A phenylalanine in a lysine-rich loop is the landmark of this site on bacterial 2-amino-4-hydroxy-6-hydroxymethyldihydropteridine pyrophosphokinase, an enzyme of folate synthesis.

Target sequence: MSKMIEISISLGSNINPKNNLIKANELIREKFNFIDSSNIYSSKSAGFQGNDFLNQVTICSTNLKFDKVITTLKEIESFMGRKKEKKKFSDRLIDLDLLTYGNEIIENNGKEVPHKDIEKYSFVLVPLAEVLPNNIHPKLGLSFVNLLEIKNFESEVTKLS

Starting minibinder, 85 residues: QKYNQERVLYDTEKFLEDIVELEDDPEEAREYAEELLEWLKERLKEGVDPEEILEVIEEMLEEHPNDLIEELKEILEEYIEQMNQ

Structure prediction before any mutation:
């Protein structure tokens, strides 16, 4: 009923990205019980010369249901991107994605956990495996550190200290 | 340039989500989609795998059917065929 569920959240930004990751984490802490965050990882933007993307994974606990966690993250994105009168192509002020909701497998109206990006992108899996190395991907049956070893991503992003 | 390709696929997902979110403003959605299409053509010229881009678009359409994204996919498919001739 009021059970606490561990969630993992992927954060990404290419506009003032350190500052916007800090702001996003502050808002996340207001809505969820903070547990841990990964180091920040850098990767080069495709097609937008000179812009680095920064990525991070944050771990929280919550008593909120899956759908409420999704809408809460969307509200944080919307709050931070208040210049929505016209979306500018290429602007990624903040992207927040729910990666896991406990050990549940949920697929509901285009939203799912475990998130498919975990197995697709190094800038998602590397920080996730940093903070939850021994947690098991509920669909694949592999720990995140073992999935990372199989994917061999580790050299594709740069850790920032 | 392996992680540049990952970034292209991830960014494509996010740009497609933006199009879905613009459904209340069809003129802005179309302008955005046209910019995305030209951006994707440049990524294809740089060597990003066309099948991986199309897979991202197809996954988005499965989750969020959208006529404008379908039109974008069809135009991109034709462009890819022309590149292969």
């Amino acid at each position: 009923m009021s059970k606490m569920i561990e969630i993992s959240i992927s954060l990404g930004s290419n506009i003032n990205p350190k500052n916007n990751l800090i702001k996003a984490n502050e808002l996340i802490r207001e809505k969820f019980n903070f547990i841990d965050s990964s180091n920040i990882y850098s990767s080069k933007s495709a097609g937008f010369q000179g812009n680095d993307f920064l990525n991070q994974v944050t771990i929280c606990s919550t008593n909120l249901k899956f759908d409420k966690v999704i809408t809460t993250l969307k509200e944080i994105e919307s709050f931070m991107g208040r210049k929505k009168e016209k979306k500018k192509f290429s602007d990624r002020l903040i992207d927040l994605d729910l990666l896991t909701y406990g050990n549940e497998i949920i697929e509901n109206n285009g939203k799912e956990v475990p998130h498919k990006d975990i197995e697709k992108y190094s800038f998602v899996l590397v920080p996730l495996a940093e903070v939850l190395p021994n947690n098991i991907h509920p669909k694949l049956g592999l720990s995140f550190v073992n999935l990372l070893e199989i994917k061999n991503f580790e050299s594709e992003v740069t850790k920032l200290s | 340039q392996k992680y540049n390709q990952e970034r292209v696929l991830y960014d494509t997902e996010k740009f497609l989500e933006d199009i879905v979110e613009l459904e209340d403003d069809p003129e802005e959605a179309r302008e955005y989609a046209e910019e995305l299409l030209e951006w994707l053509k440049e990524r294809l010229k740089e060597g990003v795998d066309p099948e991986e881009i199309l897979e991202v678009i197809e996954e988005m359409l499965e989750e969020h059917p959208n006529d404008l994204i379908e039109e974008l996919k069809e135009i991109l498919e034709e462009y890819i065929e022309q590149m292969n001739q």

That landmark is target Phe89, which initially meets binder Phe15 from helix 1 and Tyr32, Leu36 and Trp39 from helix 2. Helix 1 also runs past the target's aromatic Phe53, Tyr121 and Phe123 and its charged Arg92, Asp95 and Asp97.

All structures and effects on binding here are computed predictions, not measurements. Each round mutates the parent, the best binder so far.

## Round 1: positions 11 and 15

Asp11Gln and Phe15Gly, both in helix 1, raise predicted affinity. Asp11 only grazes the target, whereas the longer Gln11 lies against target Phe53 and hydrogen-bonds to the backbone of target Ser90. Gly15 gives up the old ring's packing with target Phe48, Phe89 and Ser90. Better reach or relief of crowding could explain the gain, and both mutations enter the parent.

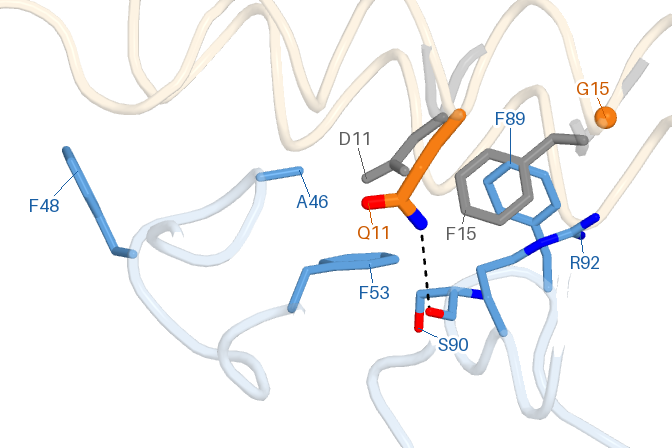
Asp11Gln and Phe15Gly near target Phe53, Phe89 and Ser90, with old side chains gray, new ones orange and target residues blue. These views use one predicted model apiece and draw its polar contacts as dashes; the text counts only contacts that most of the models share.

## Round 2: positions 3, 6 and 11

With Tyr3Phe, Glu6Gln and Gln11Tyr, predicted affinity is lower, so the parent stays. Phe3 gains packing in the binder's opening loop. Gln6 still hydrogen-bonds to target Ser122 but packs only against target Tyr121, while Tyr11 trades the bond to target Ser90 for contact with target Arg92. The added aromatic contacts may not repay those losses.

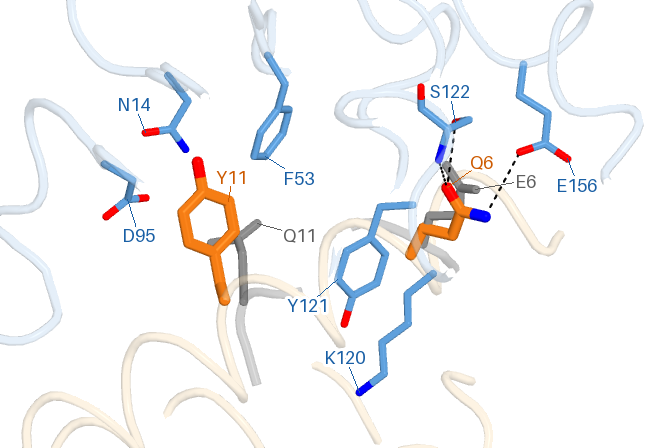
Glu6Gln and Gln11Tyr with target Phe53, Tyr121 and Ser122.

## Round 3: positions 6, 21 and 35

Glu6Val, Glu21Asp and Glu35Lys lower predicted affinity and are dropped. Valine's side chain cannot make the hydrogen bonds that Glu6 offers target Ser122, a plausible cost. Asp21 keeps the salt bridge to target Lys74 but loses target Lys111, and binder position 35 remains marginal.

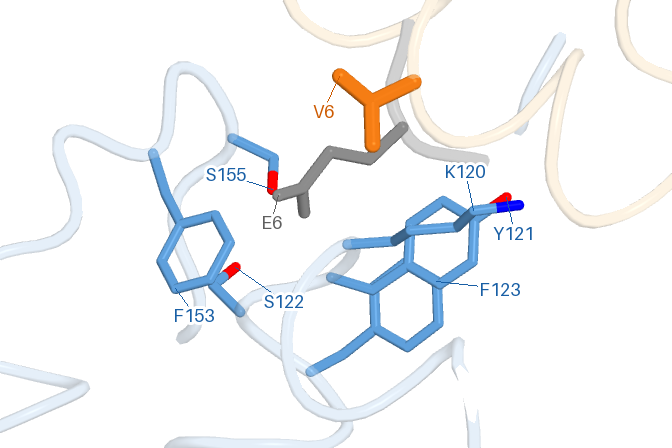
Glu6Val beside target Tyr121, Ser122 and Phe123.

## Round 4: positions 21 and 46

Glu21Asp and Glu46Asp leave predicted affinity about the same, and the parent stands. Each shorter acid keeps part of its role: Asp21 holds target Lys74 without Lys111, and Asp46, in helix 2, touches target Phe48 without Gly47. The lost contacts appear dispensable.

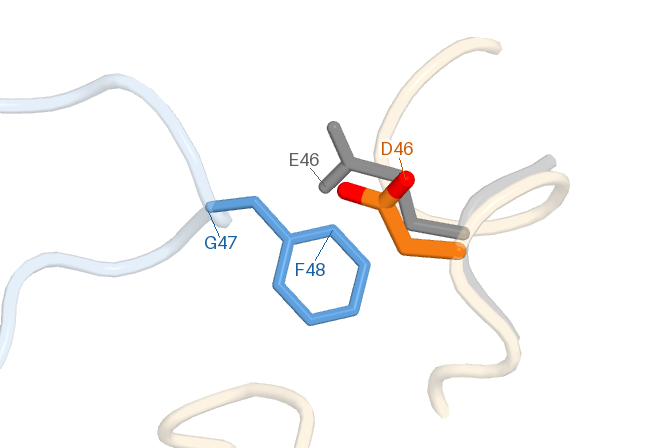
Glu46Asp next to target Gly47 and Phe48.

## Round 5: positions 13, 43 and 63

Glu13Gln, Arg43Val and Glu63Asp give higher predicted affinity and form the new parent. In helix 1, Glu13 pairs with target Lys116 but sits near the negative target Asp117. Neutral Gln13 gives up that salt bridge and hydrogen-bonds to Asp117, keeping its bond to target Tyr121. Val43 loses the arginine's packing on target Ala46 and Gly47, while Asp63 retains a salt bridge to target Lys116. Relieved repulsion is a likely contributor, though no mutation is tested alone.

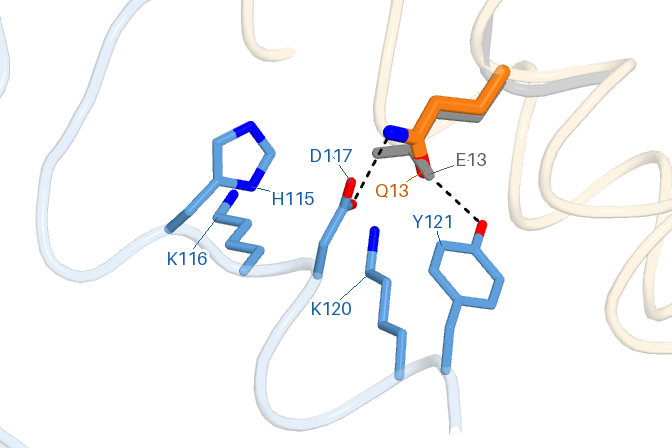
Glu13Gln among target Lys116, Asp117 and Tyr121.

## Round 6: positions 9, 15 and 18

After Leu9Lys, Gly15Glu and Asp18Ala, predicted affinity falls, and none is kept. Glu15 reaches target Phe89 and Ser90 and forms a salt bridge with target Arg92, but Ala18 loses the aspartate's bridge to that same arginine. Lys9 stays peripheral. The acid may be better placed at binder position 18 than at 15.

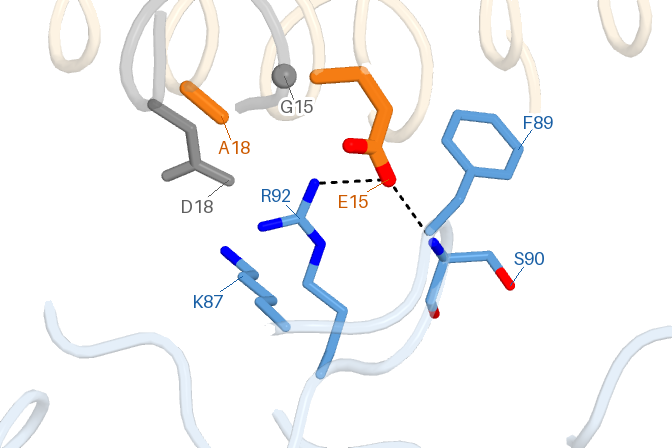
Gly15Glu and Asp18Ala near target Phe89, Ser90 and Arg92.

## Round 7: positions 8, 21 and 59

Val8Asn, Glu21Ser and Glu59Asp send predicted affinity far lower and are discarded. Asn8 replaces packing on target Ala46 with hydrogen bonds to target Ser45 and Ala46. Ser21 loses the salt bridge to target Lys74, and Asp59, in helix 3, falls short of target Lys116 and Lys120. Losing charge pairs in separate regions could account for the large drop.

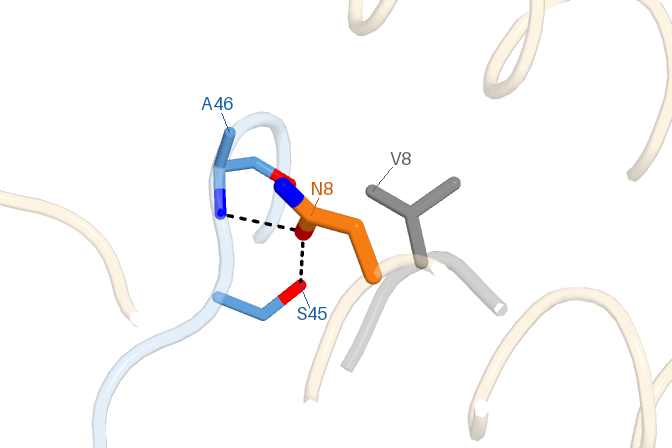
Val8Asn beside target Ser45 and Ala46.

## Round 8: positions 2, 6 and 9

Lys2Tyr, Glu6His and Leu9Val yield lower predicted affinity, leaving the parent in place. Tyr2 hardly engages, and Val9 gains packing on target Tyr121. His6 merely brushes the patch where glutamate hydrogen-bonds to target Ser122, which looks like the main loss.

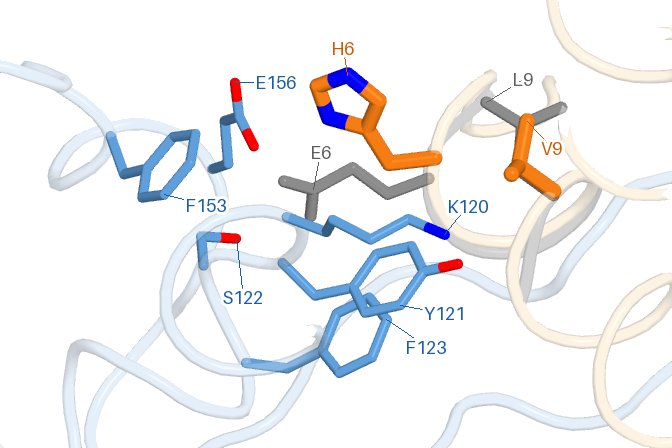
Glu6His and Leu9Val with target Tyr121, Ser122 and Glu156.

## Round 9: positions 7 and 41

With Arg7Val and Lys41Arg, predicted affinity is essentially unchanged, and neither is adopted. Val7, in helix 1, loses the arginine's hydrogen bonds to target Ser43 and Asn55 yet still rests on target Phe53 and Phe123. Binder position 41 makes no lasting contact. Burying a charged group costs hydration, so those bonds may bring little net benefit.

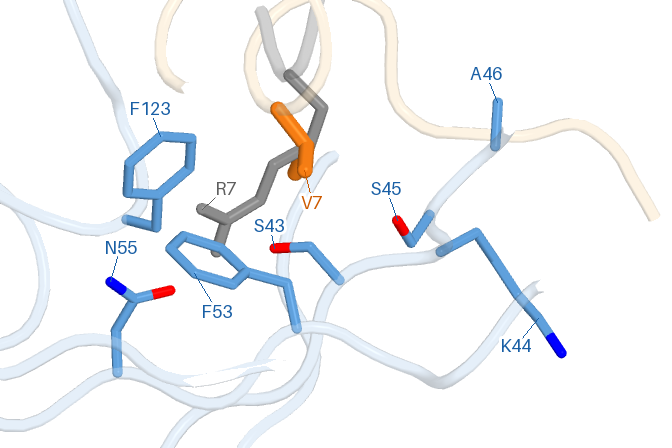
Arg7Val among target Ser43, Phe53, Asn55 and Phe123.

## Round 10: positions 2 and 6

Lys2Leu and Glu6Ile make predicted affinity much lower, so the parent is retained. Lys2 has little contact to lose, which points suspicion at Ile6. It touches target Tyr121, but its branched hydrocarbon cannot replace the glutamate's hydrogen bonds to target Ser122.

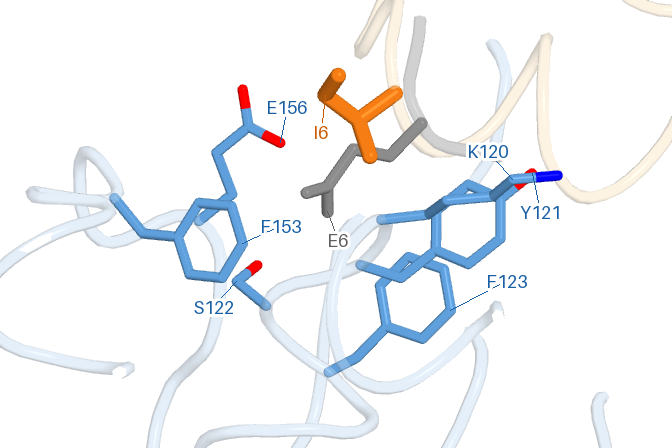
Glu6Ile near target Tyr121, Ser122 and Glu156.

## Round 11: positions 3, 7 and 32

Tyr3Leu, Arg7Leu and Tyr32Phe hold predicted affinity roughly level and are not carried forward. Leu3 settles against target Ala46, and Phe32 keeps target Phe89 while adding Lys87. Leu7 preserves packing on target Phe53 and Phe123 without the arginine's hydrogen bonds, again suggesting that a nonpolar side chain suffices there.

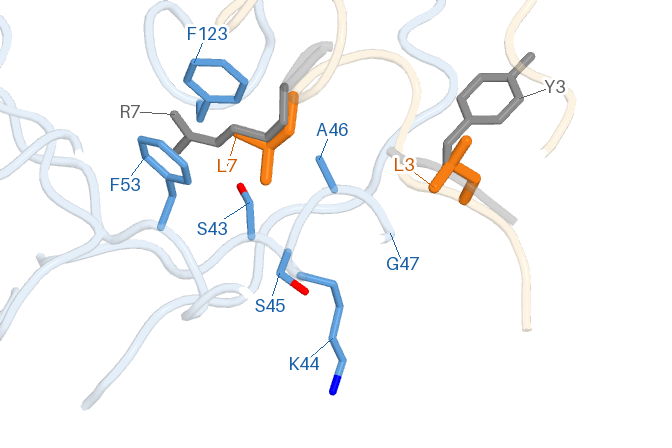
Arg7Leu and Tyr3Leu with target Ala46, Phe53 and Phe123.

## Round 12: positions 15, 59 and 64

Gly15Tyr, Glu59Gln and His64Asn reduce predicted affinity and are set aside. Tyr15 meets target Phe89, but nearby binder Gln11 loses its hold on target Phe53 and Ser90. Neutral Gln59 forfeits the salt bridges to target Lys116 and Lys120, and Asn64 loses the histidine's hydrogen bond to target Gly110. Any of these losses could outweigh the new packing.

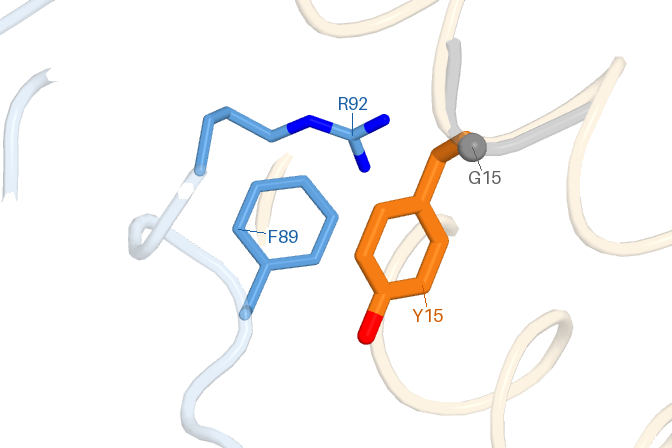
Gly15Tyr beside target Phe89 and Arg92.

## Round 13: positions 6 and 15

The pair Glu6Met and Gly15Asn has lower predicted affinity than the parent, which stays. Met6 packs broadly, including on target Tyr121, Phe123 and Phe153, and Asn15 hydrogen-bonds to target Phe89 and Arg92. These additions may fail to offset the missing bonds from Glu6 to target Ser122, or filling binder position 15 may carry its own cost.

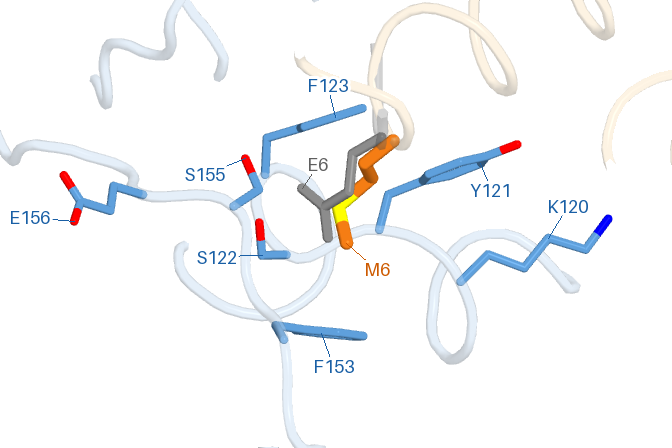
Glu6Met among target Tyr121, Ser122, Phe123 and Phe153.

## Round 14: positions 7, 36 and 83

Arg7Val, Leu36Gly and Met83Glu lift predicted affinity, and all pass into the parent. Val7 again keeps target Phe53 and Phe123 while shedding the arginine's hydrogen bonds. Gly36, in helix 2, largely releases target Phe89, and position 83, in helix 4, has no stable target contact before or after. The contacts do not explain this gain, especially as round 9 also contains Arg7Val and shows none.

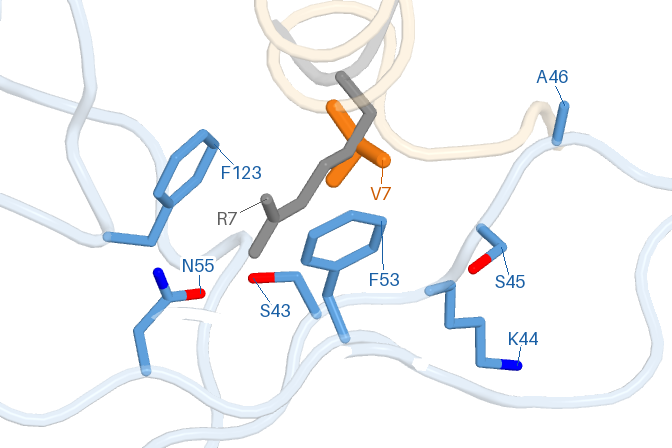
Arg7Val with target Ser43, Phe53, Asn55 and Phe123.

## Round 15: positions 7, 36 and 39

Under Val7Phe, Gly36Ile and Trp39Leu, predicted affinity drops, and the set is rejected. Phe7 adds target Ser43 to the valine's contacts. Ile36 packs against target Phe89, but binder Leu16 and Ile19 lose that ring, and the smaller Leu39 no longer reaches target Ser90. The fit around this target loop may have suffered.

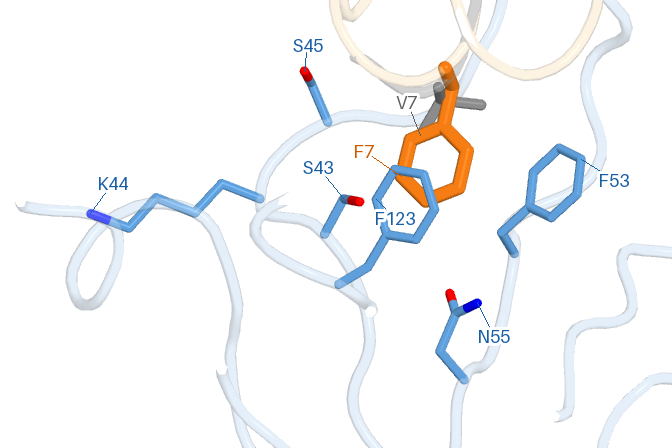
Val7Phe near target Ser43, Phe53 and Phe123.

## Round 16: positions 7 and 64

Val7Phe with His64Gln brings higher predicted affinity and a new parent. Phe7 keeps target Phe53, leaves Phe123 and spreads onto target Asn14, Ser45 and Gln49. In a binder loop, Gln64 rests on target Gly110, which the parent's histidine only skims. Either mutation may help, and the result suggests that the helix 2 changes are the burden in round 15.

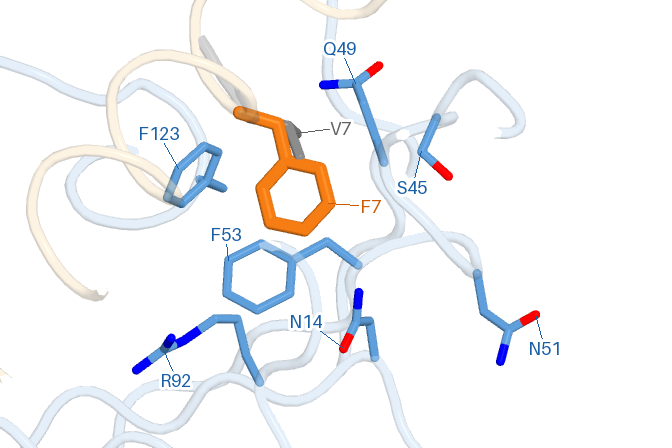
Val7Phe among target Asn14, Ser45, Gln49 and Phe53.

## Round 17: positions 3, 14 and 42

Tyr3Phe, Lys14Trp and Glu42Trp lower predicted affinity sharply and are not kept. Phe3 shifts from target Phe48 to Ala46, and Trp42 adds target Ala46 and Gly47 to the glutamate's contact with Phe48. Trp14 makes extensive contacts, including a hydrogen bond to target Asp95, but loses the lysine's salt bridge to target Asp97. This acidic patch probably prefers a positive charge to a bulky ring.

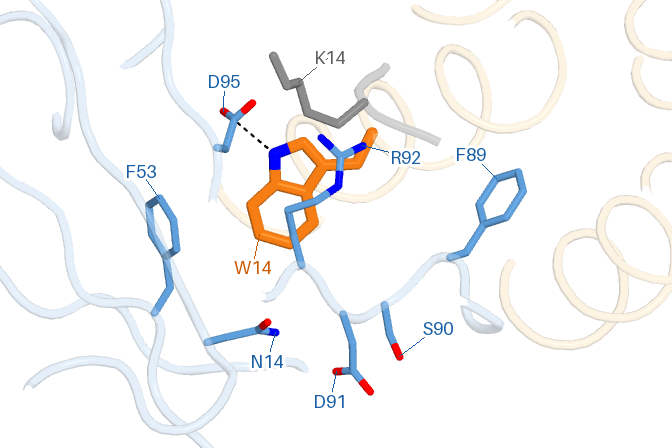
Lys14Trp with target Phe53, Arg92 and Asp95.

## What the target wants

The best design comes from round 16, with predicted affinity far higher than at the start and a confidently modelled interface. It carries Arg7Phe, Asp11Gln, Glu13Gln, Phe15Gly, Leu36Gly, Arg43Val, Glu63Asp, His64Gln and Met83Glu.

Final sequence: QKYNQEFVLYQTQKGLEDIVELEDDPEEAREYAEEGLEWLKEVLKEGVDPEEILEVIEEMLEDQPNDLIEELKEILEEYIEQENQ

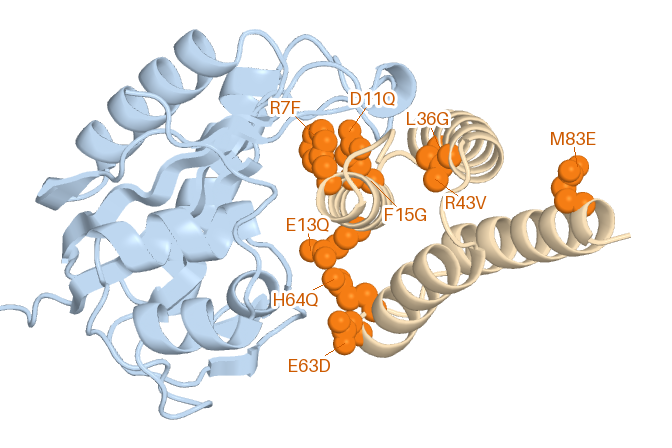
The whole final complex, with the target pale blue, the binder pale orange and side chains that differ from the start as orange spheres.

Because mutations arrive in groups, preferences at single positions are inferences. Along binder helix 1, the predictions favor glutamate at 6 to hydrogen-bond with target Ser122, and a nonpolar residue at 7, phenylalanine in the best design, against target Phe53. Binder Tyr10, never varied, contacts target Phe53, Tyr121 and Phe123. Glutamine suits position 11, reaching the backbone of target Ser90, and position 13, beside target Asp117.

Around target Phe89, the predictions favor binder Leu16, Ile19, an aromatic ring at 32 and Trp39, with glycine at 15 and 36. They also favor complementary charges: binder Lys14 for target Asp97, Asp18 for target Arg92, an acid at 21 for target Lys74, and Glu59 for target Lys120.

The changes to avoid, as modelled, are replacing Glu6, putting a large or polar side chain at 15, and exchanging those salt bridges for bulk or for side chains too short to reach.